# Mutating a minibinder against a Thermoprotei HEPN domain

The surface covered on this target, a HEPN domain-containing protein from Thermoprotei, is mostly helical, with a patch of leucines and aromatic rings alongside charged side chains and loops. The starting 92-residue minibinder met it mainly through helices 1 and 4.

Target sequence: MKRVEDWIKQAERDLEEARYAKSGGYYELACFLSQQCAEKAVKGLLQFQGIEKRGHSISHLLTNPPADILQCATFLDKQYTPSRYPDVYYEGAPYEYYTERDADECINCAIRILNWVKGQIK

Starting binder: GPTLLDPMKIRKNHALELVEELKPENAKIFKKYIKELDKVLDDKEKAAKVLRKFIKTAEEFLAESDDEDDEEDKESVEFLVAHLKSMLRALN

Predicted structure:
Amino acid sequence: MKRVEDWIKQAERDLEEARYAKSGGYYELACFLSQQCAEKAVKGLLQFQGIEKRGHSISHLLTNPPADILQCATFLDKQYTPSRYPDVYYEGAPYEYYTERDADECINCAIRILNWVKGQIK
Amino acid sequence: GPTLLDPMKIRKNHALELVEELKPENAKIFKKYIKELDKVLDDKEKAAKVLRKFIKTAEEFLAESDDEDDEEDKESVEFLVAHLKSMLRALN
């Protein structure tokens, strides 16, 4: 079982990798890693609270988060969900149509969730 | 730091994280593909061949697993299949 600190360290590594992916023009990968950052951050929060939940949906892992955190969570959920259901999202957001602006939005949402989680576990 | 990491190696490492969510007996099925993939990440055609076999094995697991004991692993394998398909598309 991962400790709270290990979850946060892994989330921070994913965020660093997201920035690297964006700098290389890999915008879909940046969004995927941003989702992974936020998911691991929230799992760290759940571990801190003694709550046992599983899954990859950030919005479903959270209970009554602030509205801006929920907006980021639901946005990032879409970045993981398209990779789960490629046939459903084939024409909507294939990886070659991601832009630098998409990557920026993904990374900003991940930063917002990570910082919020860090504030909750102080 | 991760600034020197190959994007395909990053994707492979996250595939491994999904495999490591599985029970040991089920993870064993997929870990060999992680090892094979790691050897061929710099060869687009060979990586694609490994990914297709990996995907097929993962889809067979989903189709054959009606056991309630495997329900949590089925969810992780569904995400694994989606992730592997994304990797395969990224090679093109």

All structures and outcomes here were computed, and none was tested at the bench. Each variant was built on and compared with the reference, meaning the best design so far.

## Arg11Ile and Ala82Asp

In simulations of the complex, the Arg11Ile/Ala82Asp variant was predicted to bind less favorably than the reference. On helix 1, Ile11 kept arginine's contact with target Leu29 but lost its salt bridge to Glu28. On helix 4, Ala82 had grazed target Ser83, while aspartate found no steady partner. The lost bridge is a plausible cause, though neither mutation was tested alone.

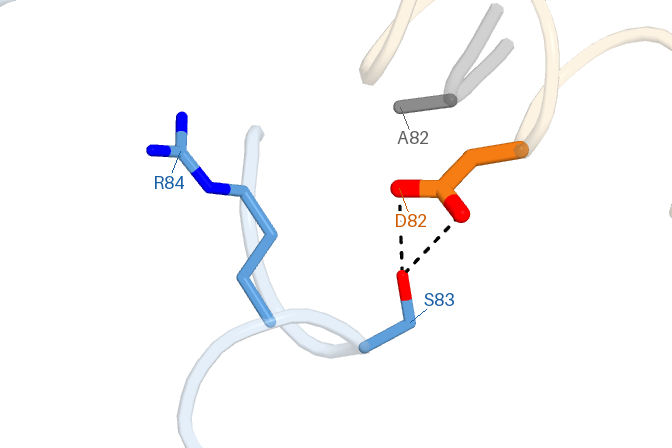
Ala82Asp near target Ser83 and Arg84, with the old side chain gray, the new one orange and target residues blue. The close-ups each come from a single predicted structure, whose polar contacts are dashed; only those that persist from model to model count as bonds in the text.

## Ile10Asn and Glu78Asp

Ile10Asn with Glu78Asp was expected to weaken binding greatly. Ile10 on helix 1 had rested against target Glu17, Leu29 and Leu33, whereas Glu78 on helix 4 only brushed Arg84. The variant could not be placed reliably, so blaming a polar asparagine on the leucine patch remains an inference.

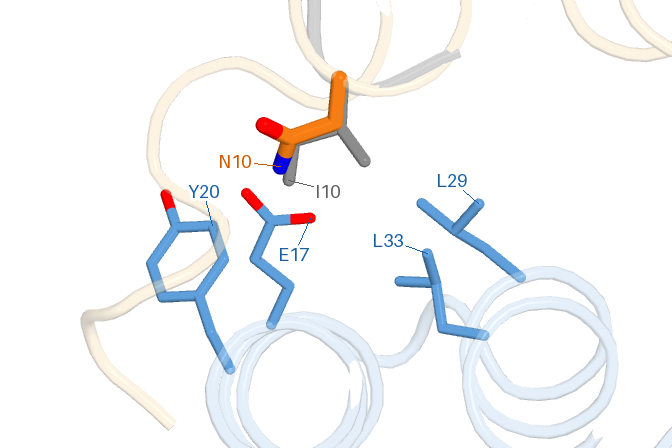
Ile10Asn laid onto the earlier pose, beside target Glu17, Tyr20, Leu29 and Leu33.

## Glu17Phe

When it came to Glu17Phe, predicted binding got worse. This helix 1 glutamate had formed salt bridges with target Arg13 and Lys40, while phenylalanine lay against Trp7 and Lys40. The binder shifted, and its Glu21 traded a hydrogen bond to target His56 for a salt bridge to Lys43. The new contacts apparently could not replace the old.

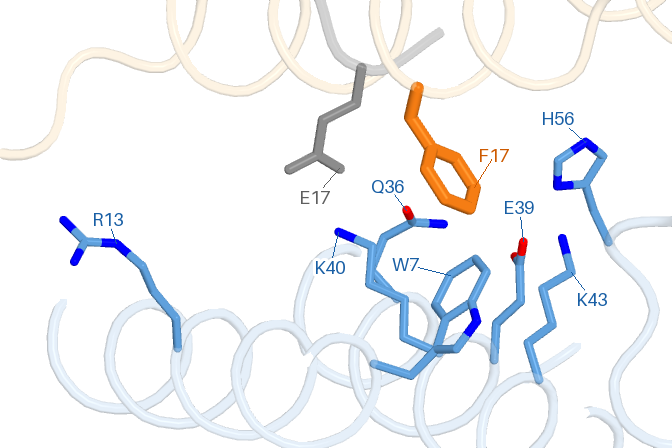
Glu17Phe among target Trp7, Arg13, Lys40 and Lys43.

## Ser76Glu

Ser76Glu probably made no difference to modelled binding. Serine on helix 4 had hardly reached target Arg54, and glutamate packed against and hydrogen-bonded to His56. Binder Glu21 lost its own bond to that histidine, so gains and losses may have cancelled.

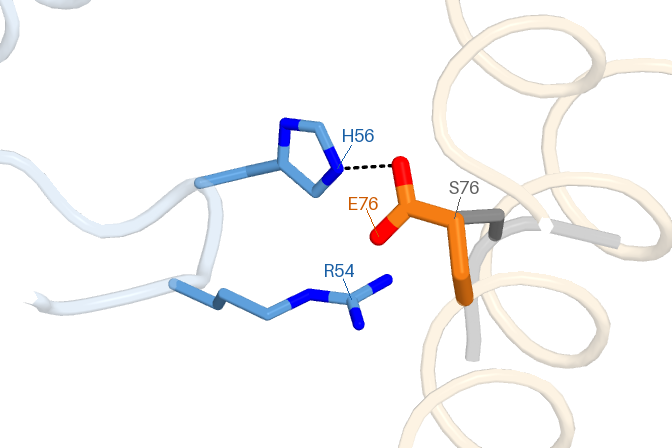
Ser76Glu beside target Arg54 and His56.

## Phe79Trp

Once Phe79Trp was introduced, the binder was predicted to be neither tighter nor weaker. The larger ring on helix 4 kept target His56 and Tyr80 and also reached Thr81 and Pro82, with no evident benefit.

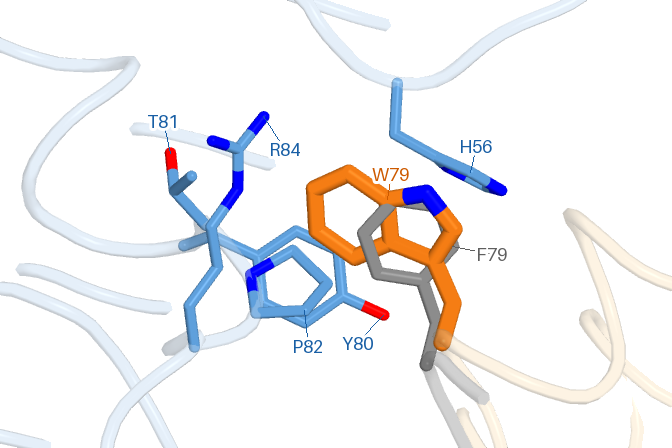
Phe79Trp with target His56, Tyr80, Thr81 and Pro82.

## Pro7Phe

In simulations, the Pro7Phe variant was predicted to bind about as favorably as the reference, still the starting design. Proline on helix 1 had touched target Tyr26, and phenylalanine added Leu29. The binder also shifted, bringing its Pro2 onto target Tyr20, Ser23 and Gly24 while its Glu72 lost packing against Arg54.

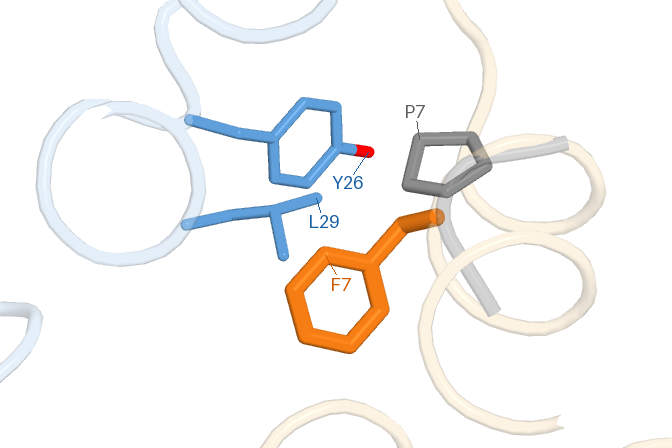
Pro7Phe beside target Tyr26 and Leu29.

## His14Leu and Glu21His

His14Leu with Glu21His, both on helix 1, was expected to weaken binding. His14 had hydrogen-bonded to target Asp14 and contacted Phe32, Leu33 and Gln36, of which leucine kept only Leu33. His21 lost glutamate's bond to target His56 without finding a lasting replacement, and the binder moved. Either mutation could have been responsible.

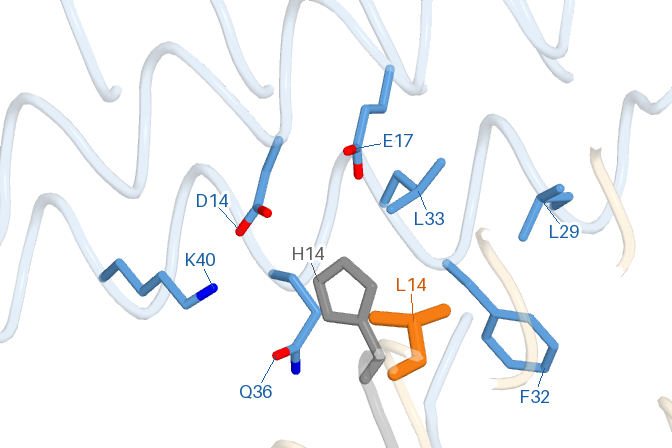
His14Leu among target Asp14, Phe32, Leu33 and Gln36.

## Glu72Tyr

With Glu72Tyr, predicted binding got better, and this variant became the reference. Tyrosine on helix 4 gave up glutamate's salt bridge to target Arg54 but still lay against it. An aromatic ring can pair well with arginine's flat, charged end, which may explain the gain. Binder Arg89 also picked up target Tyr89.

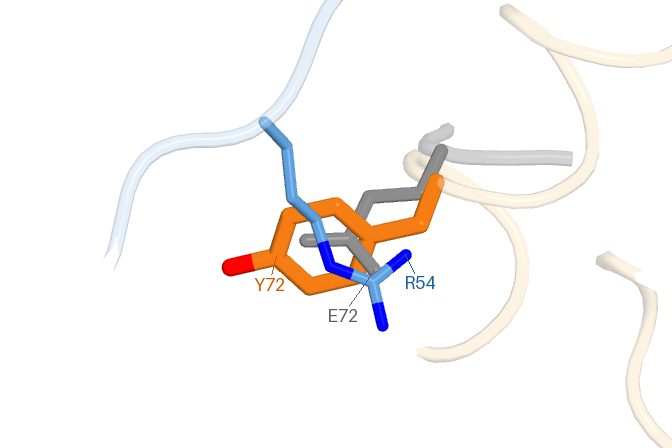
Glu72Tyr next to target Arg54.

## Pro7Ile

Pro7Ile probably improved binding, going by the predictions, and it was carried forward with Tyr72. Isoleucine kept target Tyr26 and added Leu29. Nearby, binder Pro2 settled onto target Gly24 and Tyr26, and binder Asp6 hydrogen-bonded to Tyr20, though some contacts elsewhere disappeared. Phenylalanine had also reached Leu29 without benefit, so isoleucine's shape may have mattered.

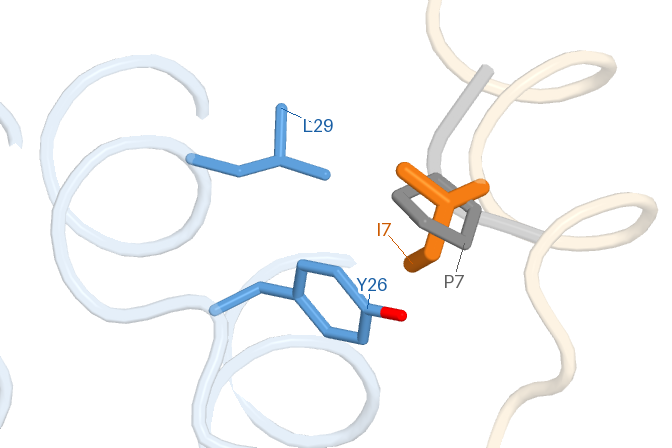
Pro7Ile beside target Tyr26 and Leu29.

## Phe79Met

Once Phe79Met was introduced, computed binding was neither tighter nor weaker, so phenylalanine stayed. In this reference its ring touched target His56, Tyr80 and Pro82, while methionine retained only Tyr80. Binder His14 also lost its hydrogen bond to target Asp14, at no apparent cost.

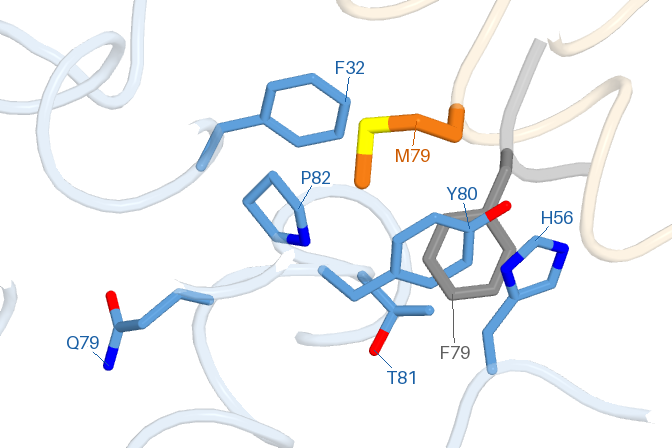
Phe79Met with target His56, Tyr80 and Pro82.

## Ile7Phe

In simulations, the Ile7Phe variant was predicted to bind far less favorably than the reference. Both side chains contacted target Tyr26 and Leu29. The bond from binder His14 to target Asp14 disappeared, but that had been harmless with Phe79Met, so the contacts did not explain the drop. Phenylalanine had earlier only matched proline, and here it replaced a more favored residue.

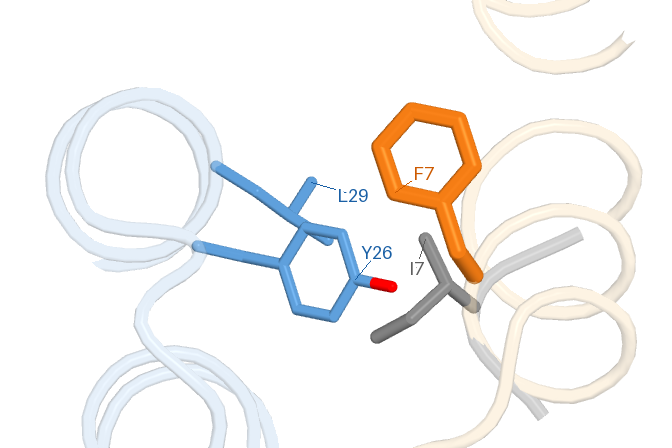
Ile7Phe beside target Tyr26 and Leu29.

## Glu17Arg

Glu17Arg was expected to weaken binding sharply. Arginine turned an unfavorable approach to target Asp14 into a salt bridge, but put positive charge beside Arg13 and Lys40, glutamate's former partners. Together with Glu17Phe, this suggested that the target's basic pair set the charge preference here.

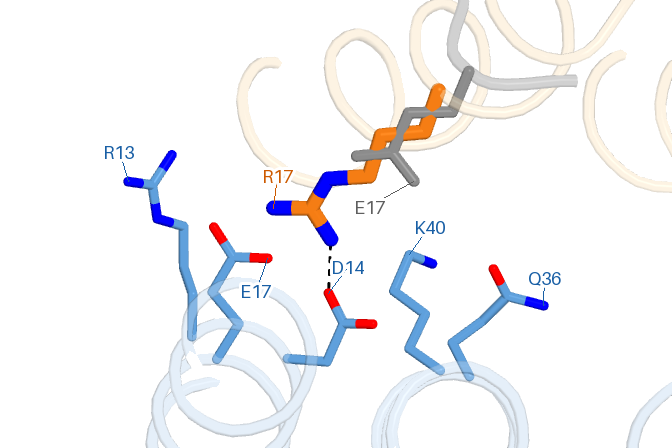
Glu17Arg among target Arg13, Asp14 and Lys40.

## Glu21Gly and Ser76Thr

When it came to Glu21Gly with Ser76Thr, predicted binding got better, and both joined the reference. Glu21 had hydrogen-bonded to target His56 and made a backbone hydrogen bond with Arg54, but sat near the like-charged Glu39. Glycine merely skimmed Arg54. Thr76 packed against target His56 and hydrogen-bonded to it, where serine had made only glancing contact. Less repulsion, a better partner for His56, or both may have helped.

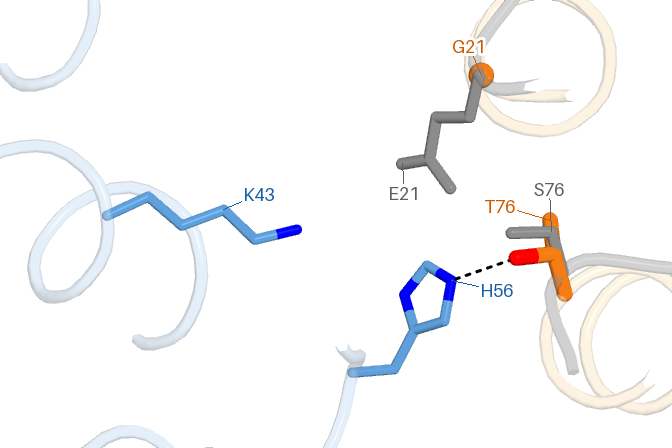
Glu21Gly and Ser76Thr with target Lys43 and His56.

## Ile10Phe

Ile10Phe probably impaired modelled binding. The ring kept isoleucine's contacts with target Glu17 and Tyr20 but lost Leu33. Gains elsewhere, including the return of binder His14's bond to target Asp14, did not compensate, which suggested that isoleucine fitted this patch better.

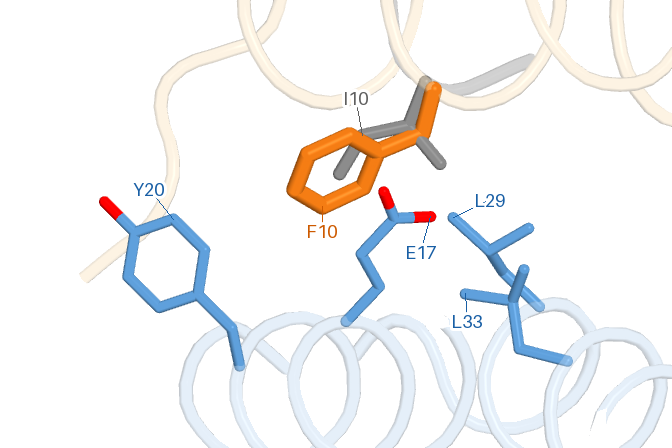
Ile10Phe among target Glu17, Tyr20, Leu29 and Leu33.

## Phe79Tyr

Once Phe79Tyr was introduced, predicted affinity neither rose nor fell appreciably, and the reference stood. Tyrosine rested on target His56 and Tyr80 as phenylalanine had, and its hydroxyl found no new partner.

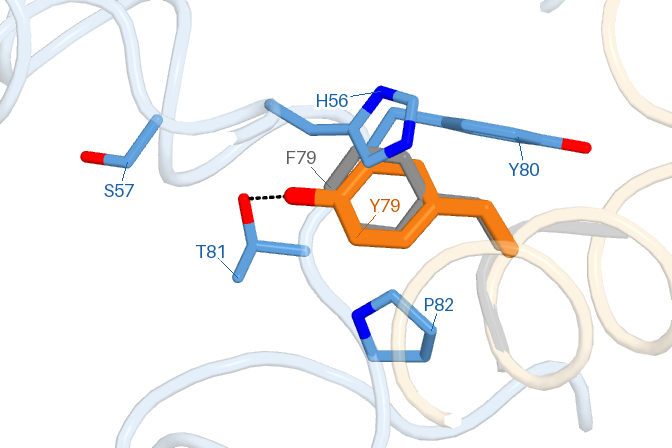
Phe79Tyr near target His56, Ser57 and Tyr80.

## Arg89Met

In simulations, the Arg89Met variant was predicted to bind about as favorably as the reference, and it was not kept. This helix 4 side chain moved from target Glu91 and Gly92 to Ala93 and Tyr95, apparently an even exchange.

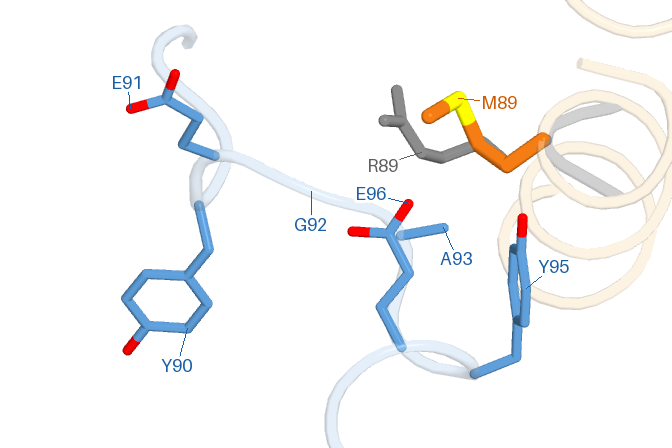
Arg89Met near target Glu91, Gly92, Ala93 and Tyr95.

## The resulting design

The best design combined Pro7Ile, Glu21Gly, Glu72Tyr and Ser76Thr. It was predicted to bind far better than the start, with a confidently modelled interface.

Final binder: GPTLLDIMKIRKNHALELVEGLKPENAKIFKKYIKELDKVLDDKEKAAKVLRKFIKTAEEFLAESDDEDDEYDKETVEFLVAHLKSMLRALN

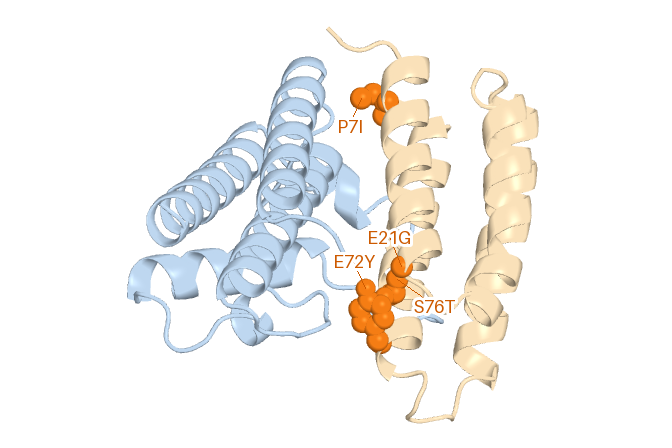
The final complex, with the target pale blue, the binder pale orange and the side chains that differ from the start as orange spheres.

## What this target wants from a binder

On binder helix 1, the predictions favored branched aliphatic side chains on the hydrophobic patch: Ile7 against target Ala21, Tyr26 and Leu29, and Ile10 against Glu17, Tyr20 and Leu33. They also favored an acid at binder position 17, facing target Arg13 and Lys40. Binder Arg11, paired with target Glu28, and binder His14, against Phe32 and Leu33, looked worth keeping, though each was changed only alongside another residue.

On helix 4, they favored tyrosine at 72 against target Arg54, and threonine at 76 bonded to His56, the latter tested only together with glycine at 21. Position 79 accepted every large, mostly nonpolar side chain tried, each touching target Tyr80, and position 89 took arginine or methionine.

The predictions argued against replacing either isoleucine with phenylalanine, against an aromatic or positive residue at 17 and, less certainly, against a polar residue at 10. Extra contacts alone did not reliably improve predicted binding, which seemed to depend more on matching local shape and charge.